Side-chain substitutions in a minibinder against a polyketide synthase thioesterase

The target was a polyketide synthase thioesterase domain-containing protein from Amycolatopsis, and the sequence used may represent a single domain of it. The site was a surface of helices, strands and loops, with exposed nonpolar side chains among polar and charged groups.

Target sequence: MTAAGVRPPLVHKLGSGGTGRGLVALPPAGGGILPYLGLAGSLVRHGDVHALRAAGLADGEEPDTDVPAMVARCLDAILALPSPPDALVGWSLGGVLAWEVAARLAERSGHAAAVVLIDSFVALPSGSGLEAFTEAIEDTLPRTASEAERARFRRTAEAHVHAAAKHAVTVHYDGPALLLACADGPESRQRADWTRLSARLTTRVIEGGHFEVLGPARLPATAGHVEDFLRQVFANGGEPIGGKTWTT

Starting minibinder, 66 residues: RKFDADAFLDAIKDRFGLSDDEIELIKIFLSNNPDFDIDDLIDILEEEFGGEVAERLREIYRDFFR

This is the structural model for those sequences.
């Protein structure tokens, strides 16, 4: 609990482009929104941008320990927005969450948000270094965080990596989708796996690795691909979904 | 006096252990959102770095505009 007993919000508004469209970024493993700040600067040209953080980062919170629980929490936060999103964006685990949430929203409302997958996997590759991956996420914590804060952030990252490791996406999605697959990873299998789940998936291979794709050196290329996709989808898709209520 | 986001972020970088990439991404974000509320940015940083760090950032921010 924070001061005054109010939990910090899961949803942060990062900017507004005044287009009537809504865009939501979903949390990667570790659960923070900092990785999206560079990309959000480009996304605001296309609408109102929100980012979700995961549960478990604030004092008194427990992390979700499986992907279905994370999806449910993200869906609840998105349903509390005034109108449905036109696009869901996610890096890593965040793309899995974006896909799963988009599928549930389409079932509920009949509207198919665009989905952007930034180096996400249908299932984590076998034999990946899960402890090393967790440690890479934890290494972003400042040295001035208390031992209690560091322990909380570590438990959250560990919970998310383990949840991702035991999950495989099986739901098909018929909305427009983009996959950016990092060249340093197993991009051929990654693209094949997602293509089996969607007839409307565009795939692109992008230079660099998983942890570089949203970093400053790669951001111009990543943002360029995302913006090109959004321009194309929004030009072809007609009126913004965000101009409609949840009751339709 | 106009707020200089680059000077603010440079002043806090080593003190709070932000990486070069983290600082650069925040600078890119603020460059594309020049009217973004710095108190909202500090709220976001609180979630990533803890409440004690955020309070010190607010103190530095307030002193920057004296």
């Amino acid at each position: 609990m924070t001061a005054a007993g109010v939990r910090p919000p899961l949803v942060h508004k990062l900017g507004s482009g005044g287009t009537g469209r809504g865009l939501v970024a979903l949390p990667p493993a570790g659960g923070g929104i900092l990785p999206y700040l560079g990309l959000a600067g480009s996304l605001v040209r296309h609408g109102d941008v929100h980012a979700l953080r995961a549960a478990g980062l604030a004092d008194g919170e427990e992390p979700d320990t499986d992907v279905p629980a994370m999806v449910a929490r993200c869906l609840d936060a998105i349903l509390a927005l005034p109108s449905p999103p036109d696009a869901l964006v996610g890096w890593s685990l965040g793309g899995v969450l974006a896909w799963e949430v988009a599928a549930r929203l389409a079932e509920r409302s009949g509207h198919a948000a665009a989905v952007v997958l930034i180096d996400s996997f249908v299932a984590l590759p076998s034999g990946s270094g899960l402890e090393a991956f967790t440690e890479a996420i934890e290494d972003t914590l400042p040295r001035t965080a208390s031992e209690a804060e560091r322990a909380r952030f570590r438990r959250t990252a560990e919970a998310h990596v383990h949840a991702a490791a035991k999950h495989a996406v099986t739901v098909h999605y018929d909305g427009p989708a983009l996959l950016l697959a990092c060249a340093d990873g197993p991009e051929s299998r990654q693209r094949a796996d997602w293509t089996r789940l969607s007839a409307r998936l565009t795939t692109r291979v992008i230079e660099g690795g998983h942890f570089e794709v949203l970093g400053p050196a790669r951001l111009p290329a990543t943002a360029g691909h995302v913006e090109d996709f959004l321009r194309q989808v929004f030009a072809n898709g007609g009126e913004p979904i965000g101009g409609k209520t949840w009751t339709t | 006096r106009k707020f200089d986001a680059d000077a603010f972020l440079d002043a806090i970088k080593d003190r709070f252990g932000l990486s070069d990439d983290e600082i650069e991404l925040i600078k890119i974000f603020l460059s594309n959102n020049p009217d973004f509320d710095i108190d909202d940015l500090i709220d976001i940083l609180e979630e990533e770095f803890g409440g004690e760090v955020a309070e010190r950032l607010r103190e530095i921010y307030r002193d920057f505009f004296r």

All structures and binding effects described here were predicted by computation, and none was measured.

In the starting model, binder helix 2 lay across target residues including Leu14, Leu37, Pro216 and Leu219, while helix 3 met target His12, Ile33, Leu34 and Arg53. Each mutant was made from the current lead, initially this design, and compared with it. All substitutions were in the binder.

With Phe36Gln, the modelled interface deteriorated sharply. The phenylalanine, in a binder loop, had rested against target Leu14, and the mutant could not be placed reliably on the target. A polar amide was probably a poor replacement for a ring covering a nonpolar side chain.

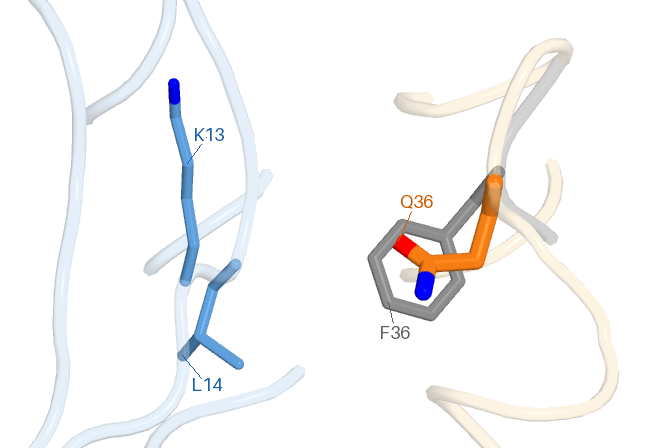
Phe36Gln near target Lys13 and Leu14, with the old side chain in gray, the new one in orange and target residues in blue. In every panel, a dashed line is a polar contact in that particular model; the description keeps to bonds found in a majority of the models.

The combination of Phe16Leu, Ile28Ala and Phe29Glu was predicted to bind far worse. In helix 2, Phe29 had contacted target Leu14, Leu37 and Ala40, and Ile28 had met target Leu219, while Phe16 in helix 1 only grazed the surface. No dependable binding mode emerged. Putting a charge into the nonpolar patch was a plausible cause, although the three effects could not be separated.

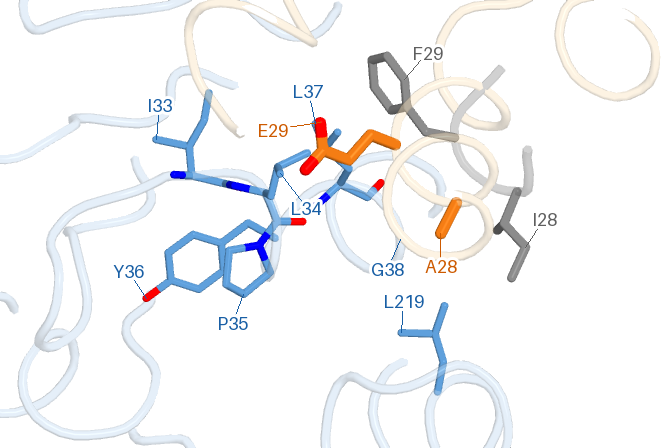
Phe29Glu and Ile28Ala, laid onto the earlier pose, near target Leu34, Leu37 and Leu219.

Ile28Tyr left predicted binding about the same. The tyrosine kept the contact with target Leu219, reached Gly38 and Gly41, and hydrogen-bonded to Ser42. There was evidently room for a larger residue, but the added contacts brought no clear advantage, and it was not kept.

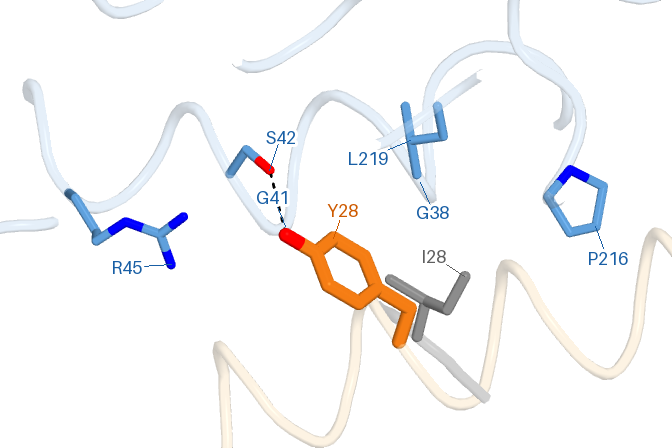
Ile28Tyr with target Gly38, Gly41, Ser42 and Leu219.

The modelled interaction became much weaker with Leu25Glu, Ile28Leu and Asn33Gln. Binder Leu25 had sat against target Gly215 and Pro216 and Ile28 against target Leu219, whereas the loop residue Asn33 made only glancing contact. The mutant's placement was uncertain. A carboxylate at position 25 may have lost water without finding a partner, though the other substitutions could have contributed.

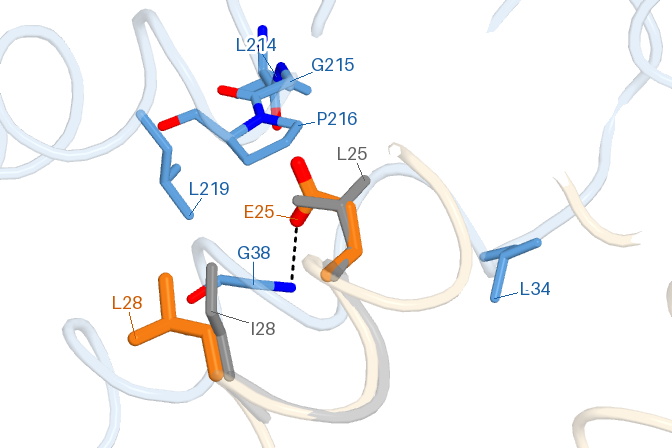
Leu25Glu and Ile28Leu near target Gly215, Pro216 and Leu219.

Leu25Phe alone was far inferior by the score. Where leucine had fitted against target Gly215 and Pro216, phenylalanine gave no trustworthy arrangement of the complex. Since both are nonpolar, this position probably depended on size and shape as well as hydrophobicity.

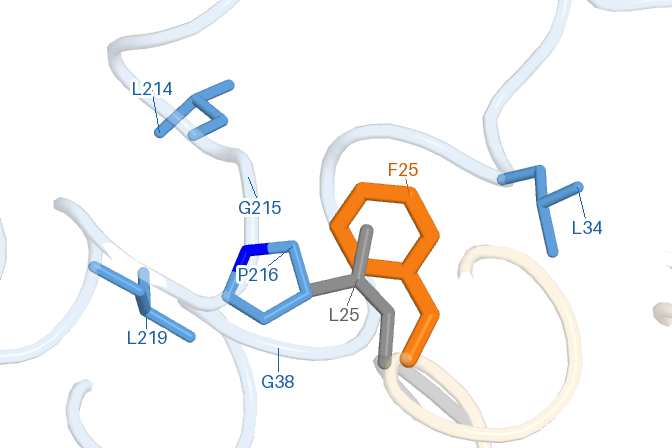
Leu25Phe beside target Leu214, Gly215 and Pro216.

Ile26Gln made little difference to predicted binding. This helix 2 position gave up its contact with target Leu34 and only brushed Leu37, while binder Ile44 and Leu45 picked up contacts with Leu34, perhaps compensating. The starting design remained the current lead.

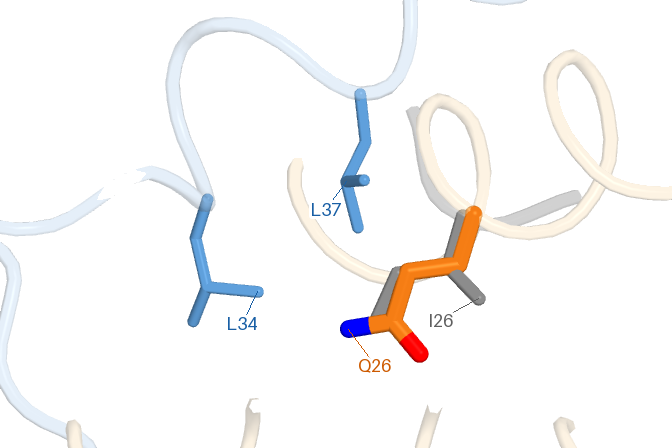
Ile26Gln with target Leu34 and Leu37.

A mutant carrying Phe16Gly, Ile44Lys and Glu48Leu was predicted to bind worse. In helix 3, Ile44 had leaned on target His12 and Ile33, but lysine scarcely reached His12. Leu48 touched target Ile33 yet could not replace the glutamate's hydrogen bond to its backbone, and Gly16 made no lasting contact. The binder also shifted, losing helix 2 contacts with target Gly215 and Pro216. No single substitution could be blamed.

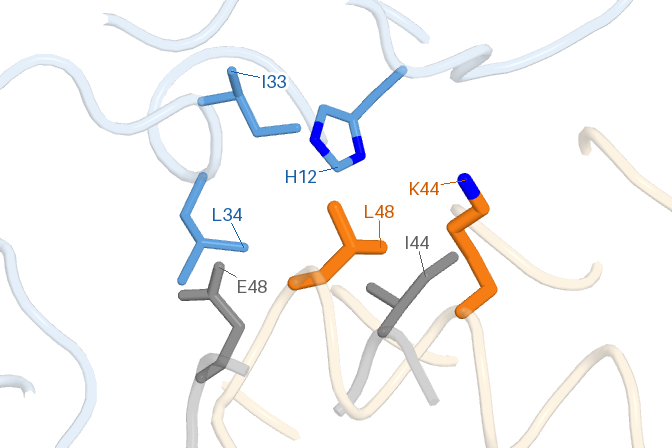
Glu48Leu and Ile44Lys near target His12, Ile33 and Leu34, with the old binder laid onto the new pose.

Together, Arg15Ser, Ile26Phe and Glu47Ala were level with the current lead by the score and were not adopted. Glu47 in helix 3 had formed a hydrogen bond with target His12 and a salt bridge with Arg53; alanine lost both and touched target Pro8. Phe26 spanned target Leu34 and Leu37, and binder position 15 stayed marginal. Either the polar links mattered little, or new packing offset their loss.

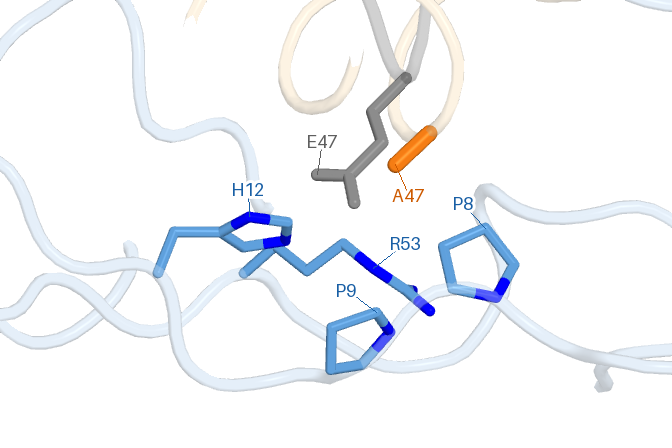
Glu47Ala among target Pro8, His12 and Arg53.

The modelled interface improved with Glu47Asp, and this mutant became the current lead. Aspartate, one methylene shorter, preserved the hydrogen bond to target His12 and the salt bridge with Arg53. Elsewhere, binder Glu48 gained a hydrogen bond to the backbone of target Leu34, and binder Leu18 and Phe49 reached target Pro142 and Leu141, respectively. The shorter acid may have let the binder settle closer.

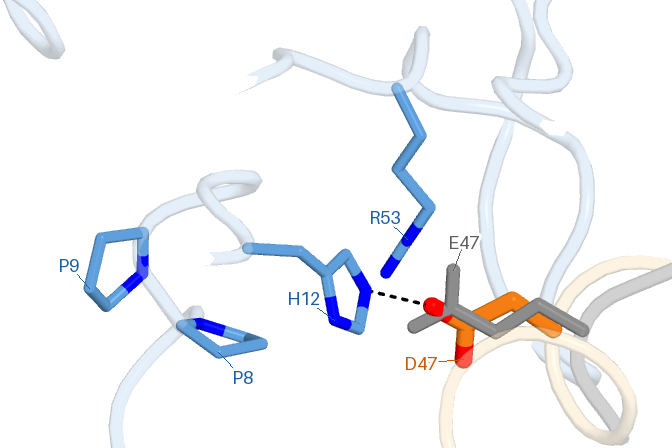
Glu47Asp among target Pro8, His12 and Arg53.

Adding Glu48Asp made the modelled interaction stronger, and it too was carried forward. The aspartate retained the hydrogen bonds to the backbone of target Ile33 and Leu34, while its packing moved from Gly32 and Leu34 to Gly32 and Ile33. Backbone NH groups are good partners for a carboxylate, and a shorter side chain may have sacrificed less freedom in reaching them. Binder Leu45 also took over from Ile26 against target Leu34, and binder Arg56 gained a salt bridge with target Glu149.

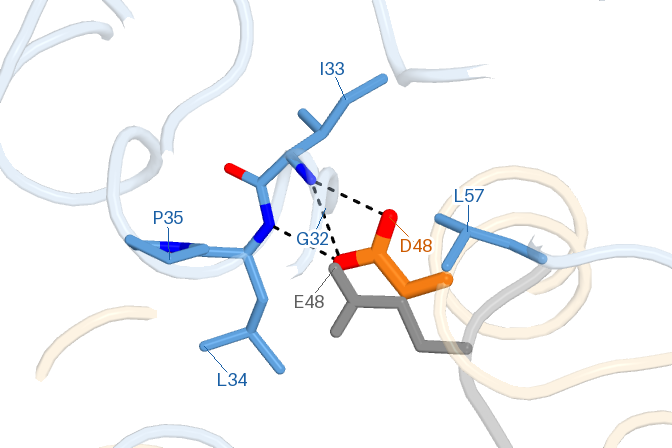
Glu48Asp beside target Gly32, Ile33 and Leu34.

Leu45Ile was inferior by the score and was dropped. Both isomers contacted target Leu34 from helix 3. Binder Glu22 lost its contact with that leucine, but others appeared, so the contacts did not explain the result. Branching nearer the backbone may have suited the helix less well.

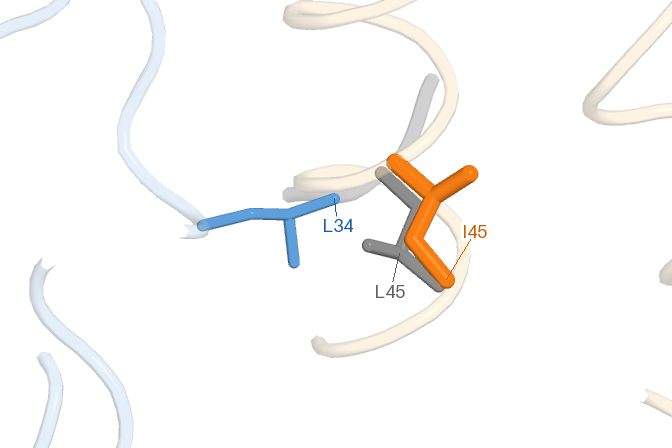
Leu45Ile next to target Leu34.

Predicted binding was essentially unchanged by Asn32Lys, which was not retained. The lysine, in helix 2, stayed against target Gly41 and added a hydrogen bond to Ser42. Such a bond from a flexible side chain may have offered little over bonding to water.

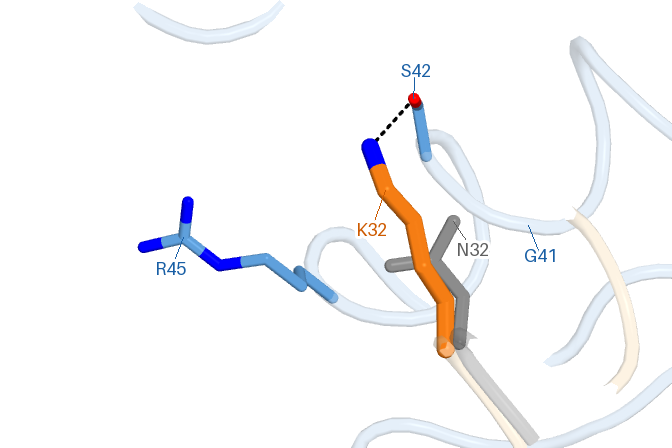
Asn32Lys with target Gly41, Ser42 and Arg45.

The mutant with Phe16Val, Leu18Ile and Val53Gln was predicted to bind better and became the current lead. Val16 and the loop residue Ile18 maintained the packing against target Pro142, and Val16 added a backbone-to-backbone hydrogen bond with target Thr144. In helix 4, Val53 had hardly reached target Glu149, whereas glutamine hydrogen-bonded to both Glu149 and Thr144. These bonds may have outweighed the loss of binder Arg56's salt bridge, but the credit belonged to the three substitutions as a set.

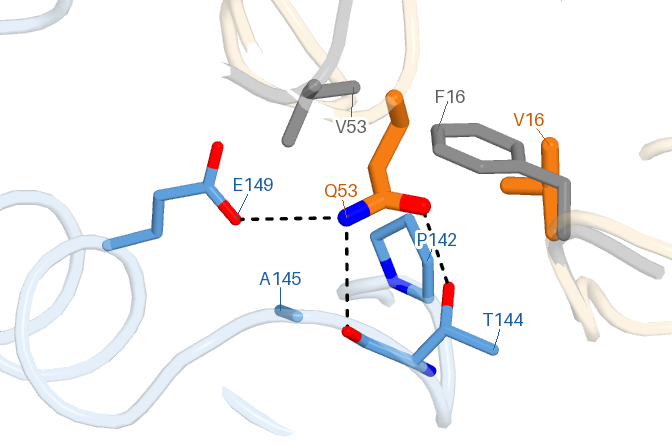
Phe16Val and Val53Gln near target Pro142, Thr144 and Glu149.

Asp48Tyr weakened the modelled interaction greatly. Tyrosine reached target Pro142 and still bonded to the backbone of Leu34, but the bond to Ile33 disappeared, as did the backbone bonds between binder Gly17 and target Arg143. The bulky ring probably disturbed a close fit that the small acid had allowed.

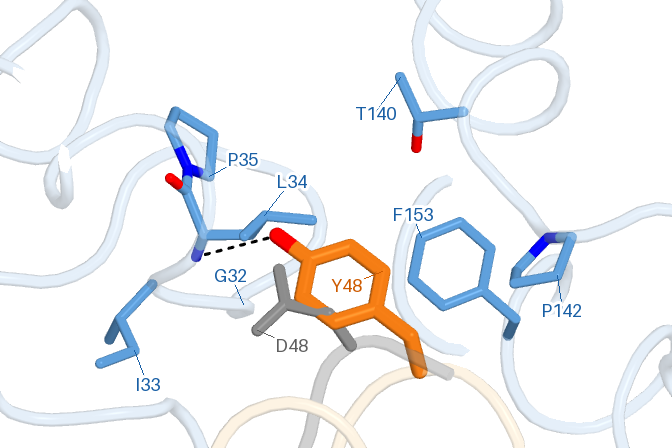
Asp48Tyr with target Gly32, Ile33, Leu34 and Pro142.

With Asp21Tyr, the modelled interface was neither better nor worse, and the current lead stood. The aspartate in helix 2 had touched target Pro216. Tyrosine also covered target Gly215 and hydrogen-bonded to the backbone of Phe211 and Gly215. As at binder position 28, a larger footprint did not translate into a predicted gain.

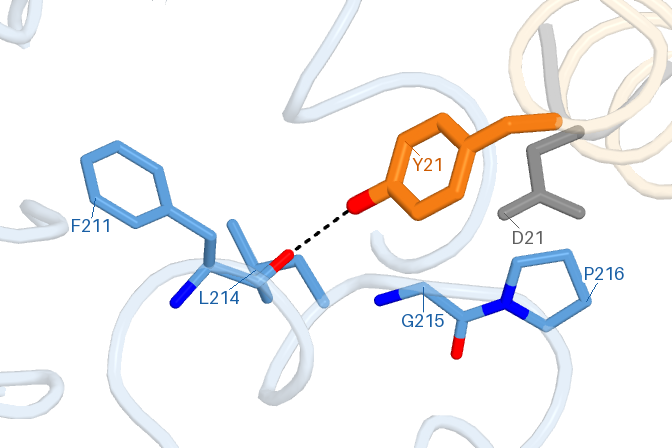
Asp21Tyr beside target Phe211, Gly215 and Pro216.

Arg56Gln was predicted to bind about as well as the current lead and was not kept. By this stage the arginine in helix 4 only skimmed target Thr144, and glutamine made no persistent contact. Binder Gln53 lost its hydrogen bond to target Glu149, suggesting that this particular bond was dispensable.

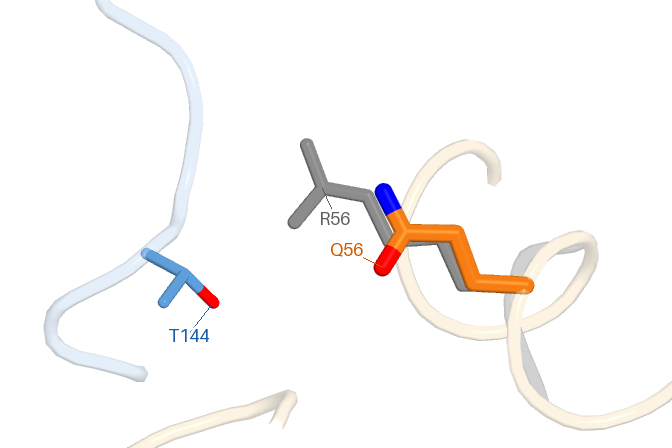
Arg56Gln near target Thr144.

When Asp21Glu, Glu46Thr and Asp48Pro were combined, the modelled interface deteriorated severely. Binder position 21 still met target Pro216, and position 46 had no stable contact before or after. Pro48 lost the hydrogen bonds to target Ile33 and Leu34 and lay against Leu57 and Ala58 instead, while binder Val16 and Ile18 left target Pro142. Proline lacks a carboxylate and tends to distort helices, making it the likeliest cause, although it was not tested alone.

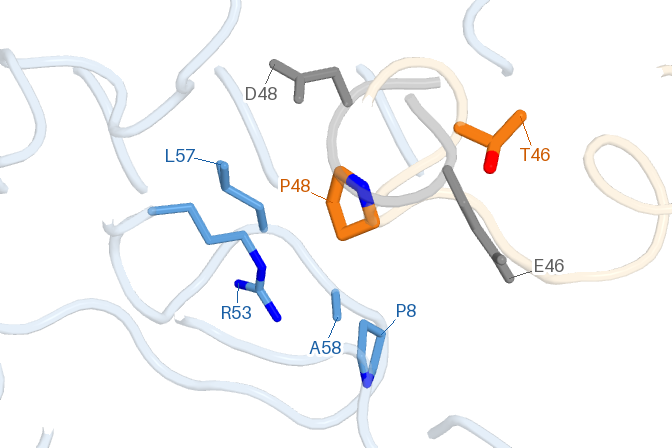
Asp48Pro and Glu46Thr near target Arg53, Leu57 and Ala58, with the old binder laid onto the new pose.

The best design overall carried Phe16Val, Leu18Ile, Glu47Asp, Glu48Asp and Val53Gln. It was predicted to bind far better than the starting design, and its interface was modelled with confidence.

Final sequence: RKFDADAFLDAIKDRVGISDDEIELIKIFLSNNPDFDIDDLIDILEDDFGGEQAERLREIYRDFFR

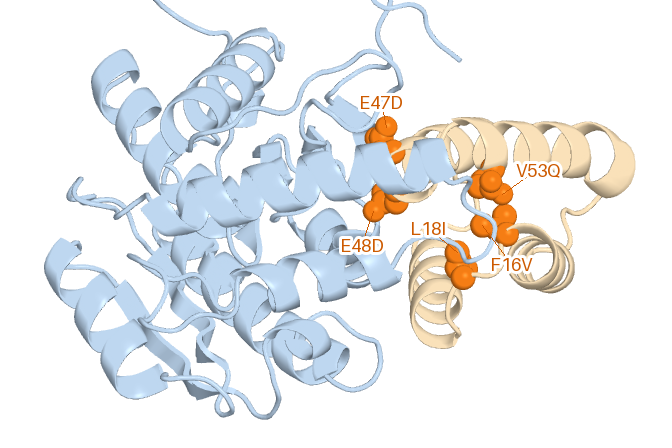
The whole final complex, with the target in pale blue, the binder in pale orange and side chains that differ from the start as orange spheres.

Against this target, the predictions favored a well-fitted nonpolar core: binder Leu25 on target Gly215 and Pro216, Phe29 on target Leu14, Leu37 and Ala40, and Phe36 on target Leu14, with binder Ile44, Leu45 and Phe49 around target Ile33 and Leu34. Beside it they favored short acids, with binder Asp47 facing target His12 and Arg53 and binder Asp48 bonding to the backbone of target Ile33 and Leu34. Along the target loop from Pro142 to Thr144, they favored the combination of branched nonpolar residues at binder positions 16 and 18 with a hydrogen-bonding glutamine at 53.

The predictions disfavored an aromatic ring at binder position 25 or 48, glutamine at 36 and isoleucine at 45. On the less direct evidence of combined substitutions, they also disfavored charges at 25, 29 and 44, and leucine or proline at 48. Binder positions 21, 26, 28, 32 and 56 tolerated change, but extra contacts there did not in themselves improve predicted binding.